# Antibody Fv substitutions against UPF0235 protein HND58_16935

The target was UPF0235 protein HND58_16935 from Planctomycetota.

Target sequence: MTGGGVISPAEHGVTVRIKAVPGAKRDEIVGVLGDRLKVRVSAPPEGGKANKAICALLAKTLGVKPRDVEIVSGLTNPEKVARVRGIDEATASRYVLGARE

Starting Fv, with each chain numbered sequentially: VH: EVQLVESGGGLVQPGGSLRLSCAASGYTFTSYGMNWVRQAPGKGLEWMGWIYTNSGTTIYADSVKGRFTFSLDTSKSTAYLQMNSLRAEDTAVYYCARDYRPTGLDYWGQGTLVTVSS VL: DIQMTQSPSSLSASVGDRVTITCKASQNINKRLAWYQQKPGKAPKALIYSADKLMSGVPYRFSGSGSGTDFTLTISSLQPEDFATYYCQQSKGSKLTFGQGTKVEIK

In silico complex, binder last:
């Protein structure tokens, strides 16, 4: 009974499955696409800049500090997994998987 | 046009059960969470809980946990509220309301009245 | 759980008055606060989200402010159609809570 696969419980927090779109006009969480959260960032992909922007955006959205968000899979791949400390699955789900627009 | 329509309210005796429906239309049902909120006659709004329509993940308010169960039929774009072991203090108008990111509940149904009385 | 306390419980005002309703959270909720208007016999209507952002179609005489624990809904020039009960609601964390409501009566 997994909750759709986008957000999963993890030690001291959650993991979030991401589809990243670097080089966009602005940073935004677009919504769920299959089993991933589609995320646009304006930062370019090279040099880890997009990953840093993704972590900052997630931290802001989830109400945690940037240091609590780490890309743990897909460092050079648009399909990524972030680990987010300091938030439970229910709260994270409400913050990122609810309404959009 | 987004619409939410609750149904299934009525008169029920204490200890009884009732299932409410919240039929949604005009948007992609599985992209938004659904909340249940009730309002006793002459009283304020009480949040009862939330279900994410994509995954079925639920959160219940303490006041209803254990007695009430949320469920879904995504093929009908419908959320359900199963109420068991009803008490007089459960008498209220019951609303469903859609999540609005980053906060708030943007669309509400018209409500359905549940009266729990001998 | 986070408690939300509204002030005042009720008020009476004349058309054209500036009306201010406050909402205090029992802990820091950042800007995760919404305001609703409810007229008798009707479902609530969302007015403000994220503490200070106006929902589409809501008249500009409504505004919200605040962050942290103290929040304000202001109606800059009260109109006859603004007779209603107003609720604040927090969405910090996994559970929501509403304030007890403020009834606004038009003289």
């Amino acid at each position: 009974m997994t909750g759709g696969g986008v957000i999963s419980p993890a030690e001291h927090g959650v993991t979030v499955r991401i589809k990243a779109v670097p080089g966009a006009k602005r940073d935004e969480i677009v919504g769920v696409l299959g089993d991933r959260l589609k995320v646009r960032v304006s930062a370019p992909p090279e040099g880890g800049k997009a990953n840093k922007a993704i972590c900052a955006l997630l931290a802001k959205t989830l109400g945690v500090k940037p240091r609590d968000v780490e890309i743990v899979s897909g460092l050079t791949n648009p399909e990524k997994v972030a680990r987010v400390r300091g938030i439970d699955e229910a709260t994270a789900s409400r913050y990122v998987l609810g309404a959009r627009e | 046009e987004v619409q939410l329509v609750e149904s299934g309210g009525g008169l029920v005796q204490p200890g009884g059960s009732l299932r409410l429906s919240c039929a949604a239309s005009g948007y992609t049902f599985t992209s938004y969470g659904m909340n249940w909120v009730r309002q006793a006659p002459g009283k304020g709004l009480e949040w009862m809980g939330w279900i994410y329509t994509n995954s079925g993940t639920t959160i219940y308010a303490d006041s209803v946990k254990g007695r009430f169960t949320f469920s879904l039929d995504t093929s009908k774009s419908t959320a359900y509220l199963q109420m068991n072991s009803l008490r007089a203090e459960d008498t209220a108008v019951y609303y469903c309301a859609r999540d609005y990111r980053p906060t708030g509940l943007d669309y509400w149904g018209q409500g359905t009245l549940v009266t729990v009385s001998s | 759980d986070i408690q939300m306390t509204q002030s005042p419980s009720s008020l009476s005002a004349s058309v054209g008055d500036r009306v201010t309703i406050t909402c205090k959270a029992s802990q820091n909720i950042n800007k995760r606060l919404a305001w609703y208007q409810q007229k008798p016999g009707k479902a609530p209507k969302a007015l403000i989200y994220s503490a200070d952002k106006l929902m589409s179609g809501v008249p500009y005489r409504f505004s919200g402010s605040g962050s942290g624990t103290d929040f304000t809904l202001t109606i800059s020039s009260l109109q006859p159609e603004d007779f209603a009960t107003y609720y604040c609601q927090q969405s910090k964390g996994s559970k929501l809570t509403f304030g007890q409501g403020t009834k606004v009566e038009i003289k």

Every structure and outcome here was a computed prediction, and none was measured in a laboratory.

## The heavy and light CDR3 loops

Asparagine in place of heavy Arg101, with phenylalanine in place of light Ser91, was expected to lower affinity sharply. In the starting design, which served as the parent, Arg101 lay against target Ala99 and hydrogen-bonded to its backbone, while the backbone of Ser91 bonded to target Arg94. The variant could not be placed reliably on the target. Lost reach at 101 or added bulk at 91 could each have been responsible.

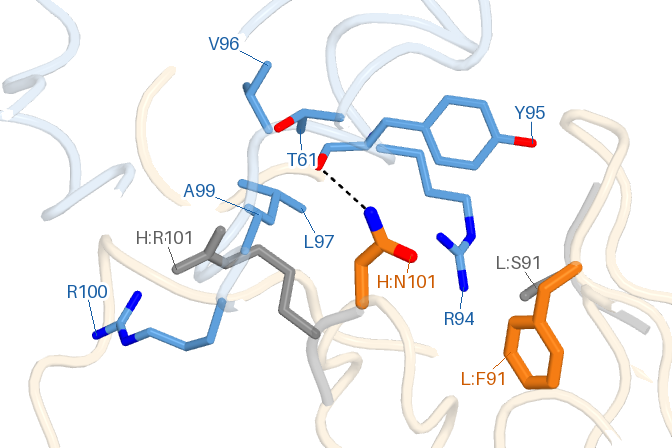
Heavy Arg101 to asparagine and light Ser91 to phenylalanine near target Arg94, Tyr95 and Ala99, with old side chains gray, new ones orange and target residues blue. Each close-up shows one of several predicted models, with close polar atoms joined by dashes; only those that persist from model to model count as bonds in the text.

## Heavy CDR2 and the target helix

Aspartate in place of heavy Tyr52 merited a look, as it impaired predicted binding. Asp52 still touched target Leu97, as the tyrosine had, and added a salt bridge to target Arg100. A backbone hydrogen bond to target Tyr95 also passed from light Gly93 to light Lys92. An exposed salt bridge competes with water, so this one may not have repaid the loss of the ring.

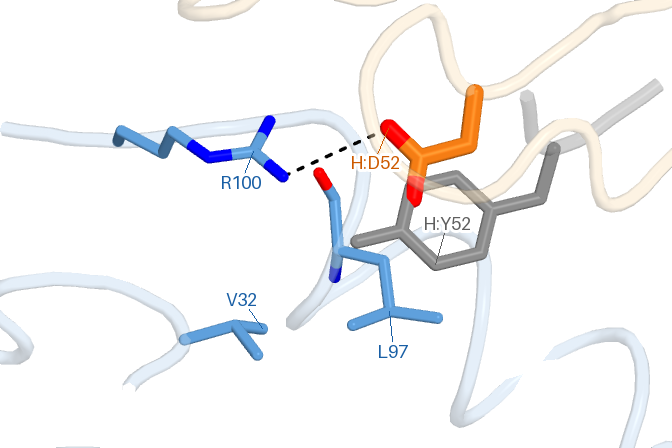
Heavy Tyr52 to aspartate, with target Val32, Leu97 and Arg100.

For histidine in place of heavy Tyr52, the predicted change in binding was a decrease. The smaller ring kept the contact with target Leu97, but heavy Ile59 left target Arg94, and light Ser91 took over from Gly93 in bonding to target Tyr95. Heavy Arg101 also reached target Glu101. These small exchanges did not clearly explain the decline, and Tyr52 stayed.

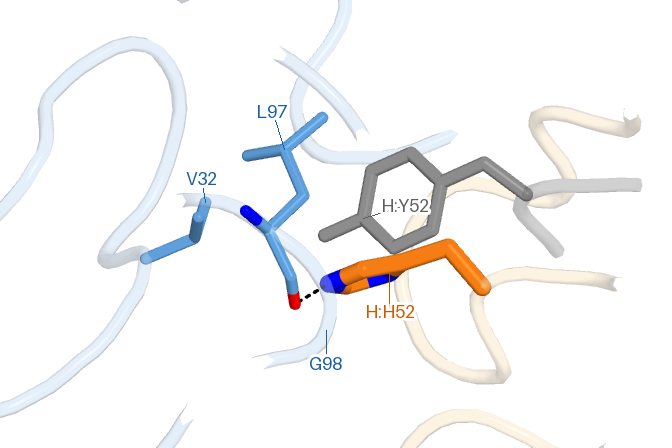
Heavy Tyr52 to histidine, with target Val32, Leu97 and Gly98.

The next variant had glutamine in place of heavy Trp50, threonine in place of heavy Ser55, tryptophan in place of light Arg32 and tyrosine in place of light Ser94. Its predicted binding was far weaker than the parent's, and no dependable complex emerged. Three of the original residues had gripped the target helix: Trp50 at Ser93 and Arg94, Arg32 at Tyr95, and Ser94 at Ala90 and Thr91. Ser55 had no consistent contact. Reshaping so much of that grip was probably too disruptive.

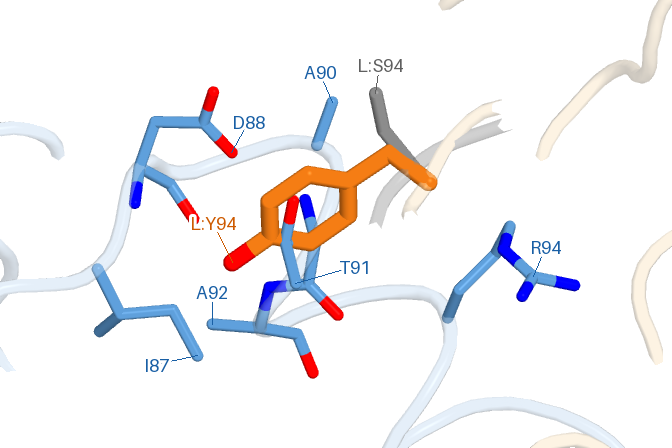
Light Ser94 to tyrosine, with the variant laid onto the parent's pose near target Ala90, Thr91 and Arg94.

Leucine in place of heavy Thr57 was expected to raise affinity. Threonine had only grazed target Glu89, whereas leucine rested against it, and heavy Asn35 gained a hydrogen bond to target Arg94. Glutamate has a nonpolar stem beneath its charged tip, and the longer leucine plausibly covered this part of the helix better. This variant became the parent.

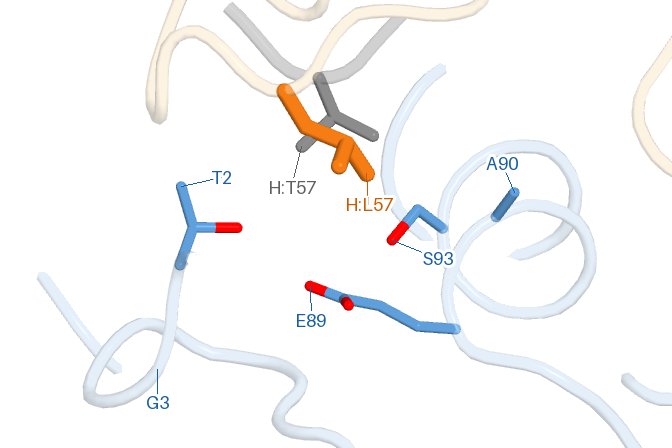
Heavy Thr57 to leucine, with target Glu89, Ala90 and Ser93.

## The loops around target Arg94 and Tyr95

Another variant to examine put threonine in place of heavy Ser31, alanine in place of heavy Tyr32, lysine in place of heavy Arg98 and methionine in place of light Arg32. It badly impaired predicted binding and left the docking uncertain. Tyr32 had leaned on target Arg100 and light Arg32 on target Tyr95, while Ser31 skimmed target Leu97 and Gly98. Arg98 had no regular target contact, although arginine there often supports heavy CDR3. Either lost packing or altered loop shape could have mattered.

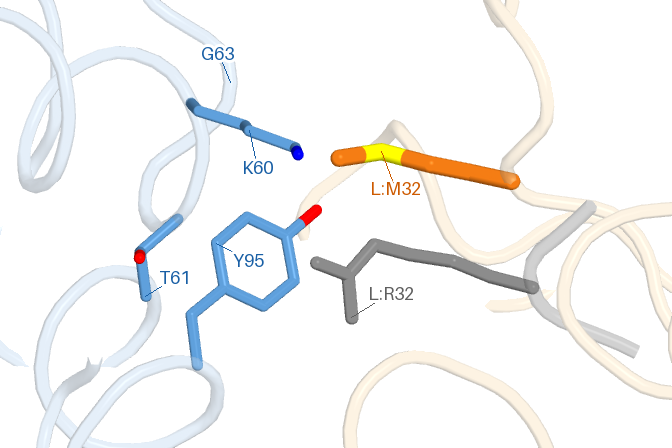
Light Arg32 to methionine, with target Thr61 and Tyr95.

With tryptophan in place of heavy Arg101 and glutamine in place of light Leu96, the predicted change was a large decrease in binding. In this parent, Arg101 bonded to the backbones of target Ile29 and Val96 and touched Ile29 and Ala99. Light Leu96 lay against target Arg94. The variant found no convincing position. Glutamine may have been a poor cover for the arginine's hydrocarbon stem, but its effect could not be separated from the tryptophan's.

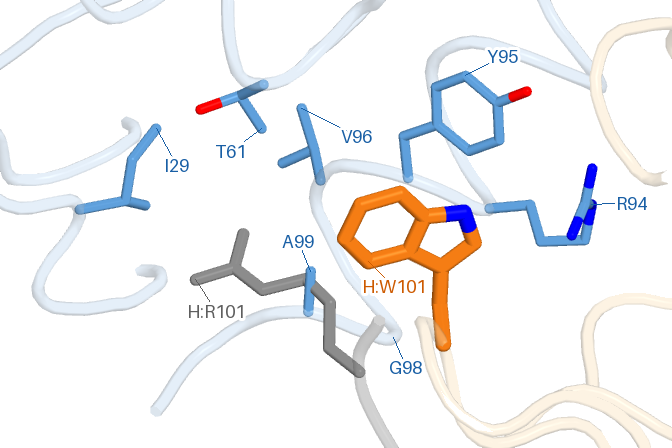
Heavy Arg101 to tryptophan, with target Ile29, Val96 and Ala99.

The variant with phenylalanine in place of heavy Asn35 and glycine in place of light Arg32 was assessed next, and its predicted binding fell far below the parent's. The hydrogen bond from Asn35 to target Arg94 gave way to a glancing touch, since phenylalanine has no polar group to offer. Glycine had no side chain to lay against target Tyr95, and that contact vanished. The antibody shifted on the target, perhaps because two neighboring anchors had loosened together.

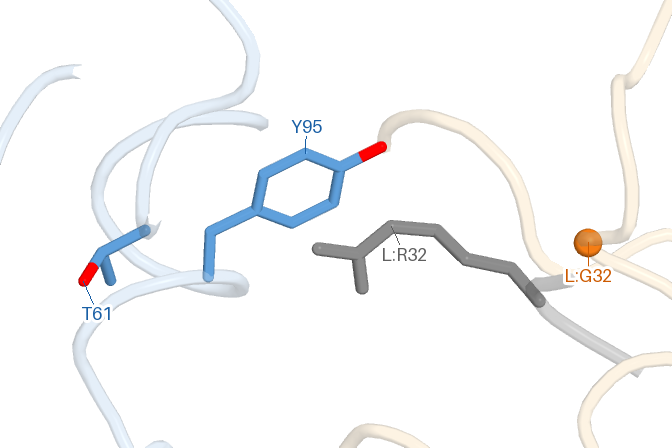
Light Arg32 to glycine, with target Thr61 and Tyr95.

## The loops around target Leu97 and Gly98

Aspartate in place of heavy Tyr52, with glycine in place of light Ser91, was expected to raise affinity. Asp52 kept the contact with target Leu97 but lost the tyrosine's hydrogen bond to its backbone. Light residue 91 only brushed target Tyr95 before and after, so the contacts did not explain the gain. Aspartate alone had fared worse earlier, which suggested that its value depended on Gly91, the inherited heavy Leu57, or both. The pair was carried forward.

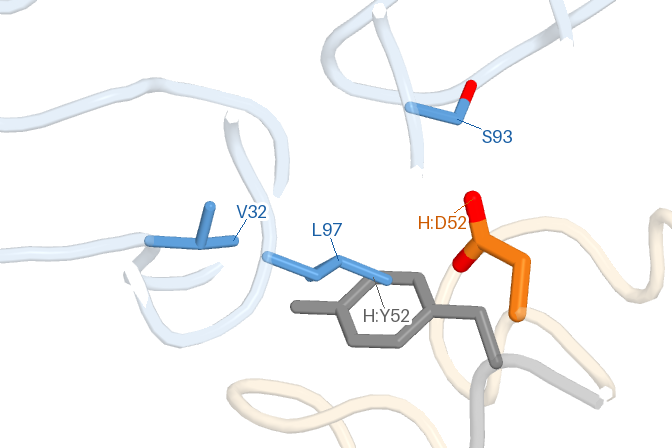
Heavy Tyr52 to aspartate, with target Val32, Ser93 and Leu97.

Also worth a look was arginine in place of heavy Tyr32, combined with alanine in place of both heavy Arg101 and light Lys53 and threonine in place of light Gly93. The set greatly impaired predicted binding. Tyr32 had covered target Gly98 and Arg100 and bonded to the latter, whereas the new arginine hardly met them, possibly through charge repulsion. Residue 101 exchanged target Tyr95 for Gly98 and Ala99, and Thr93 lost glycine's backbone bond to Tyr95. Light residue 53 stayed out of contact. Hydrogen bonds from heavy Ser31 to target Val32 and Gly98, and from heavy Asn54 to target Gly34, also disappeared.

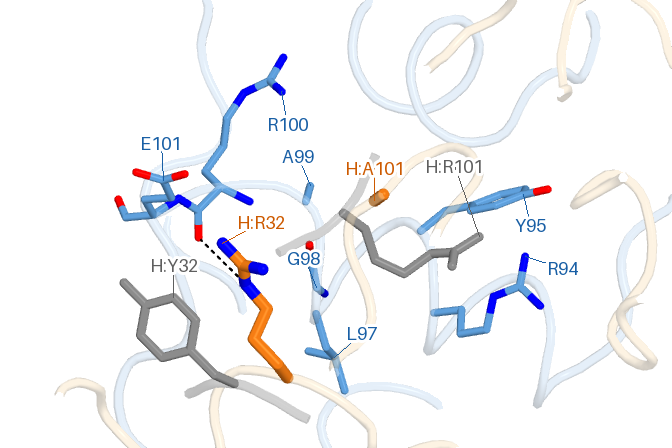
Heavy Arg101 to alanine and heavy Tyr32 to arginine, with target Tyr95, Gly98, Ala99 and Arg100.

For isoleucine in place of heavy Gly33 and leucine in place of light Lys95, the predicted change in binding was essentially none. Glycine had scarcely reached target Leu97, but Ile33 nestled against Ser93, Arg94 and Leu97. Leu95 lost the lysine's faint contact with target Arg94. Heavy Trp50 moved from target Ser93 to Ala90, heavy Asp52 left Leu97 to bond with Ser93, and heavy Asn54 bonded to target Val6, while heavy Ser31 lost its bond to target Val32. Gains and losses apparently balanced, and the parent stayed.

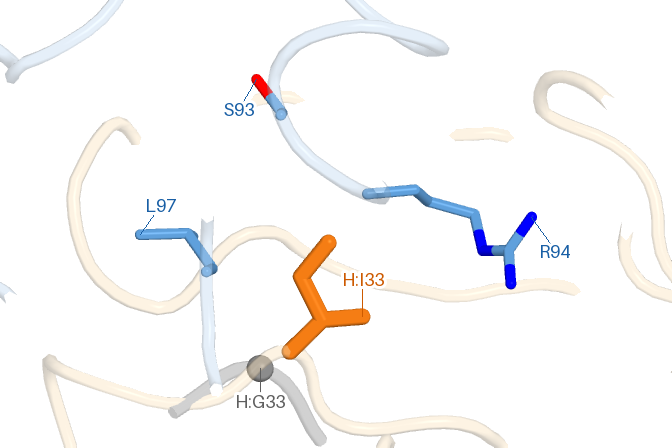
Heavy Gly33 to isoleucine, with target Ser93, Arg94 and Leu97.

The variant that followed had phenylalanine in place of heavy Asn35, aspartate in place of heavy Trp50, tryptophan in place of heavy Leu57 and serine in place of light Arg32. Its predicted binding was much weaker than the parent's, with no trustworthy placement. Trp50 had covered target Ser93 and Arg94, which Asn35 just reached, and Leu57 had touched Met1, Glu89 and Ala90. Light Arg32 had rested on target Tyr95 and bonded to the backbone of Thr61. Aspartate might seem a natural partner for Arg94, but it could not supply tryptophan's broad surface, one of several possible causes.

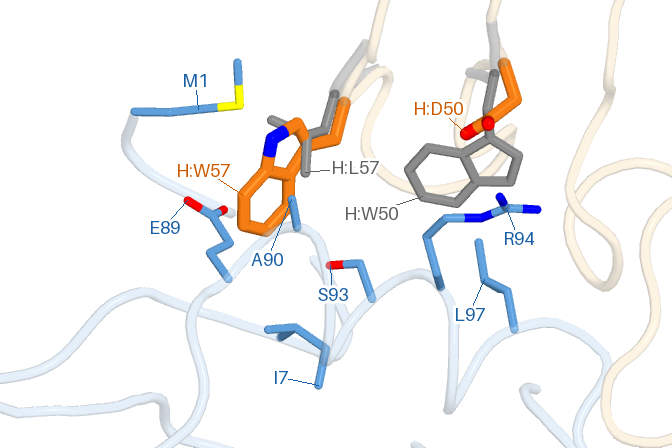
Heavy Trp50 to aspartate and heavy Leu57 to tryptophan, with the variant laid onto the parent's pose near target Glu89, Ala90, Ser93 and Arg94.

Glycine in place of heavy Asn54, with asparagine in place of heavy Arg101, was expected to lower affinity steeply. Glycine could not keep the asparagine's hydrogen bond to the backbone of target Gly34. Residue 101 left target Tyr95 for Gly98 and Ala99, as alanine had. Heavy Ser31, Tyr32 and Leu57 also lost contacts with target Val32, Gly98 and Glu89, respectively, which suggested a loosening across the heavy chain.

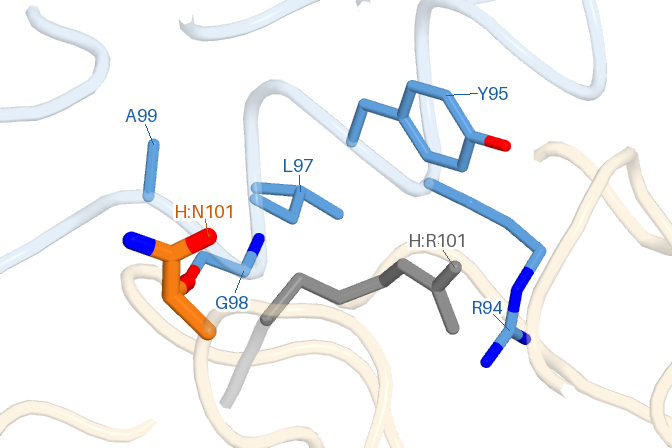
Heavy Arg101 to asparagine, with target Tyr95, Gly98 and Ala99.

## Heavy CDR3 and its surroundings

Isoleucine in place of both heavy Gly33 and heavy Met34, asparagine in place of heavy Asp99 and glutamine in place of light Met55 deserved a look, since together they improved predicted binding. Ile33 again met target Ser93, Arg94 and Leu97, and heavy Trp50, Asp52 and Asn54 rearranged as they had before. Heavy Ile59 left Arg94. Asn99 gave up a salt bridge with target Arg94 for hydrogen bonds to the backbones of Arg94 and Leu97, where an amide can donate and a carboxylate cannot. Neither Ile34 nor Gln55 held a contact, and no single substitution could be credited. All four entered the parent.

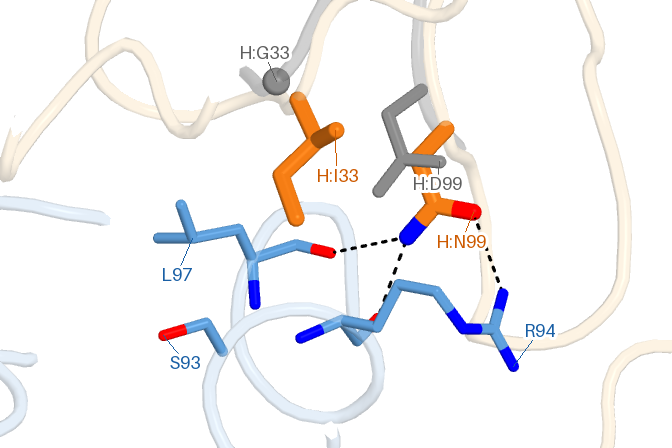
Heavy Asp99 to asparagine and heavy Gly33 to isoleucine, with target Ser93, Arg94 and Leu97.

With isoleucine in place of heavy Arg101 and aspartate in place of heavy Leu105, the predicted change in binding was an increase. Arg101 had bonded to the backbones of target Gly98 and Arg100, yet neither new residue engaged the target consistently. Instead, heavy Tyr100 settled against target Tyr95 and bonded to its backbone, and heavy Asp52 regained target Leu97. Heavy Ile33 lost target Ser93, and heavy Asn99 lost its bond to Arg94. The pair may have reshaped CDR3 to present Tyr100, and both were kept. Arg101 was therefore replaceable in this setting, although every earlier variant lacking it had fared poorly.

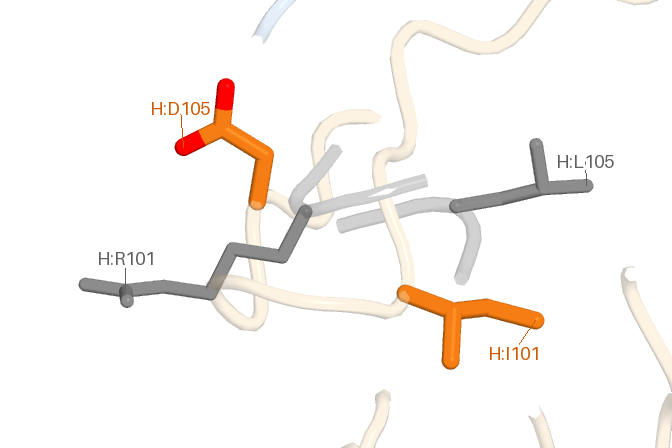
Heavy Arg101 to isoleucine and heavy Leu105 to aspartate, with the parent laid onto the new pose and no target residue near enough to draw.

## The whole interface

That variant was the best overall, with a confidently modelled interface and far better predicted binding than the start. It carried heavy Ile33, Ile34, Asp52, Leu57, Asn99, Ile101 and Asp105, and light Gln55 and Gly91.

Final Fv: VH: EVQLVESGGGLVQPGGSLRLSCAASGYTFTSYIINWVRQAPGKGLEWMGWIDTNSGLTIYADSVKGRFTFSLDTSKSTAYLQMNSLRAEDTAVYYCARNYIPTGDDYWGQGTLVTVSS VL: DIQMTQSPSSLSASVGDRVTITCKASQNINKRLAWYQQKPGKAPKALIYSADKLQSGVPYRFSGSGSGTDFTLTISSLQPEDFATYYCQQGKGSKLTFGQGTKVEIK

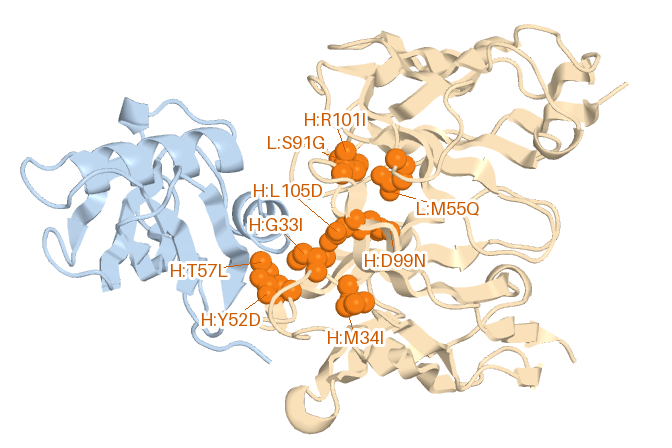
The final complex, with the target pale blue, the binder pale orange and side chains that differ from the start as orange spheres.

The predictions favored broad or nonpolar side chains along the target helix. Heavy Leu57, the only gain from a lone substitution, covered Glu89 and Ala90, with heavy Ile59 also on Ala90. Heavy Trp50, heavy Ile33 and light Leu96 surrounded target Arg94, while long light Arg32 and aromatic heavy Tyr100 lay against target Tyr95. Small residues at light 91, 93 and 94 offered backbone hydrogen bonds to target Thr91, Arg94 and Tyr95.

Beyond the helix, the predictions favored packing around target Leu97 and Gly98, including the rings of heavy Tyr32 and Tyr100. Short polar residues completed the site: heavy Ser31 bonded to the backbone of target Val32, heavy Asn54 to those of Val6 and Gly34, and heavy Asp52 to Ser93. Asp52 was favored only alongside other substitutions.

The predictions disfavored variants that replaced heavy Tyr32, Asn35, Trp50 or Asn54 or light Arg32 or Leu96, or that added bulk at light 91, 93 or 94, though none of these changes was tested alone. They also gave little reason to chase salt bridges to the target's arginines at the expense of close packing and backbone hydrogen bonds.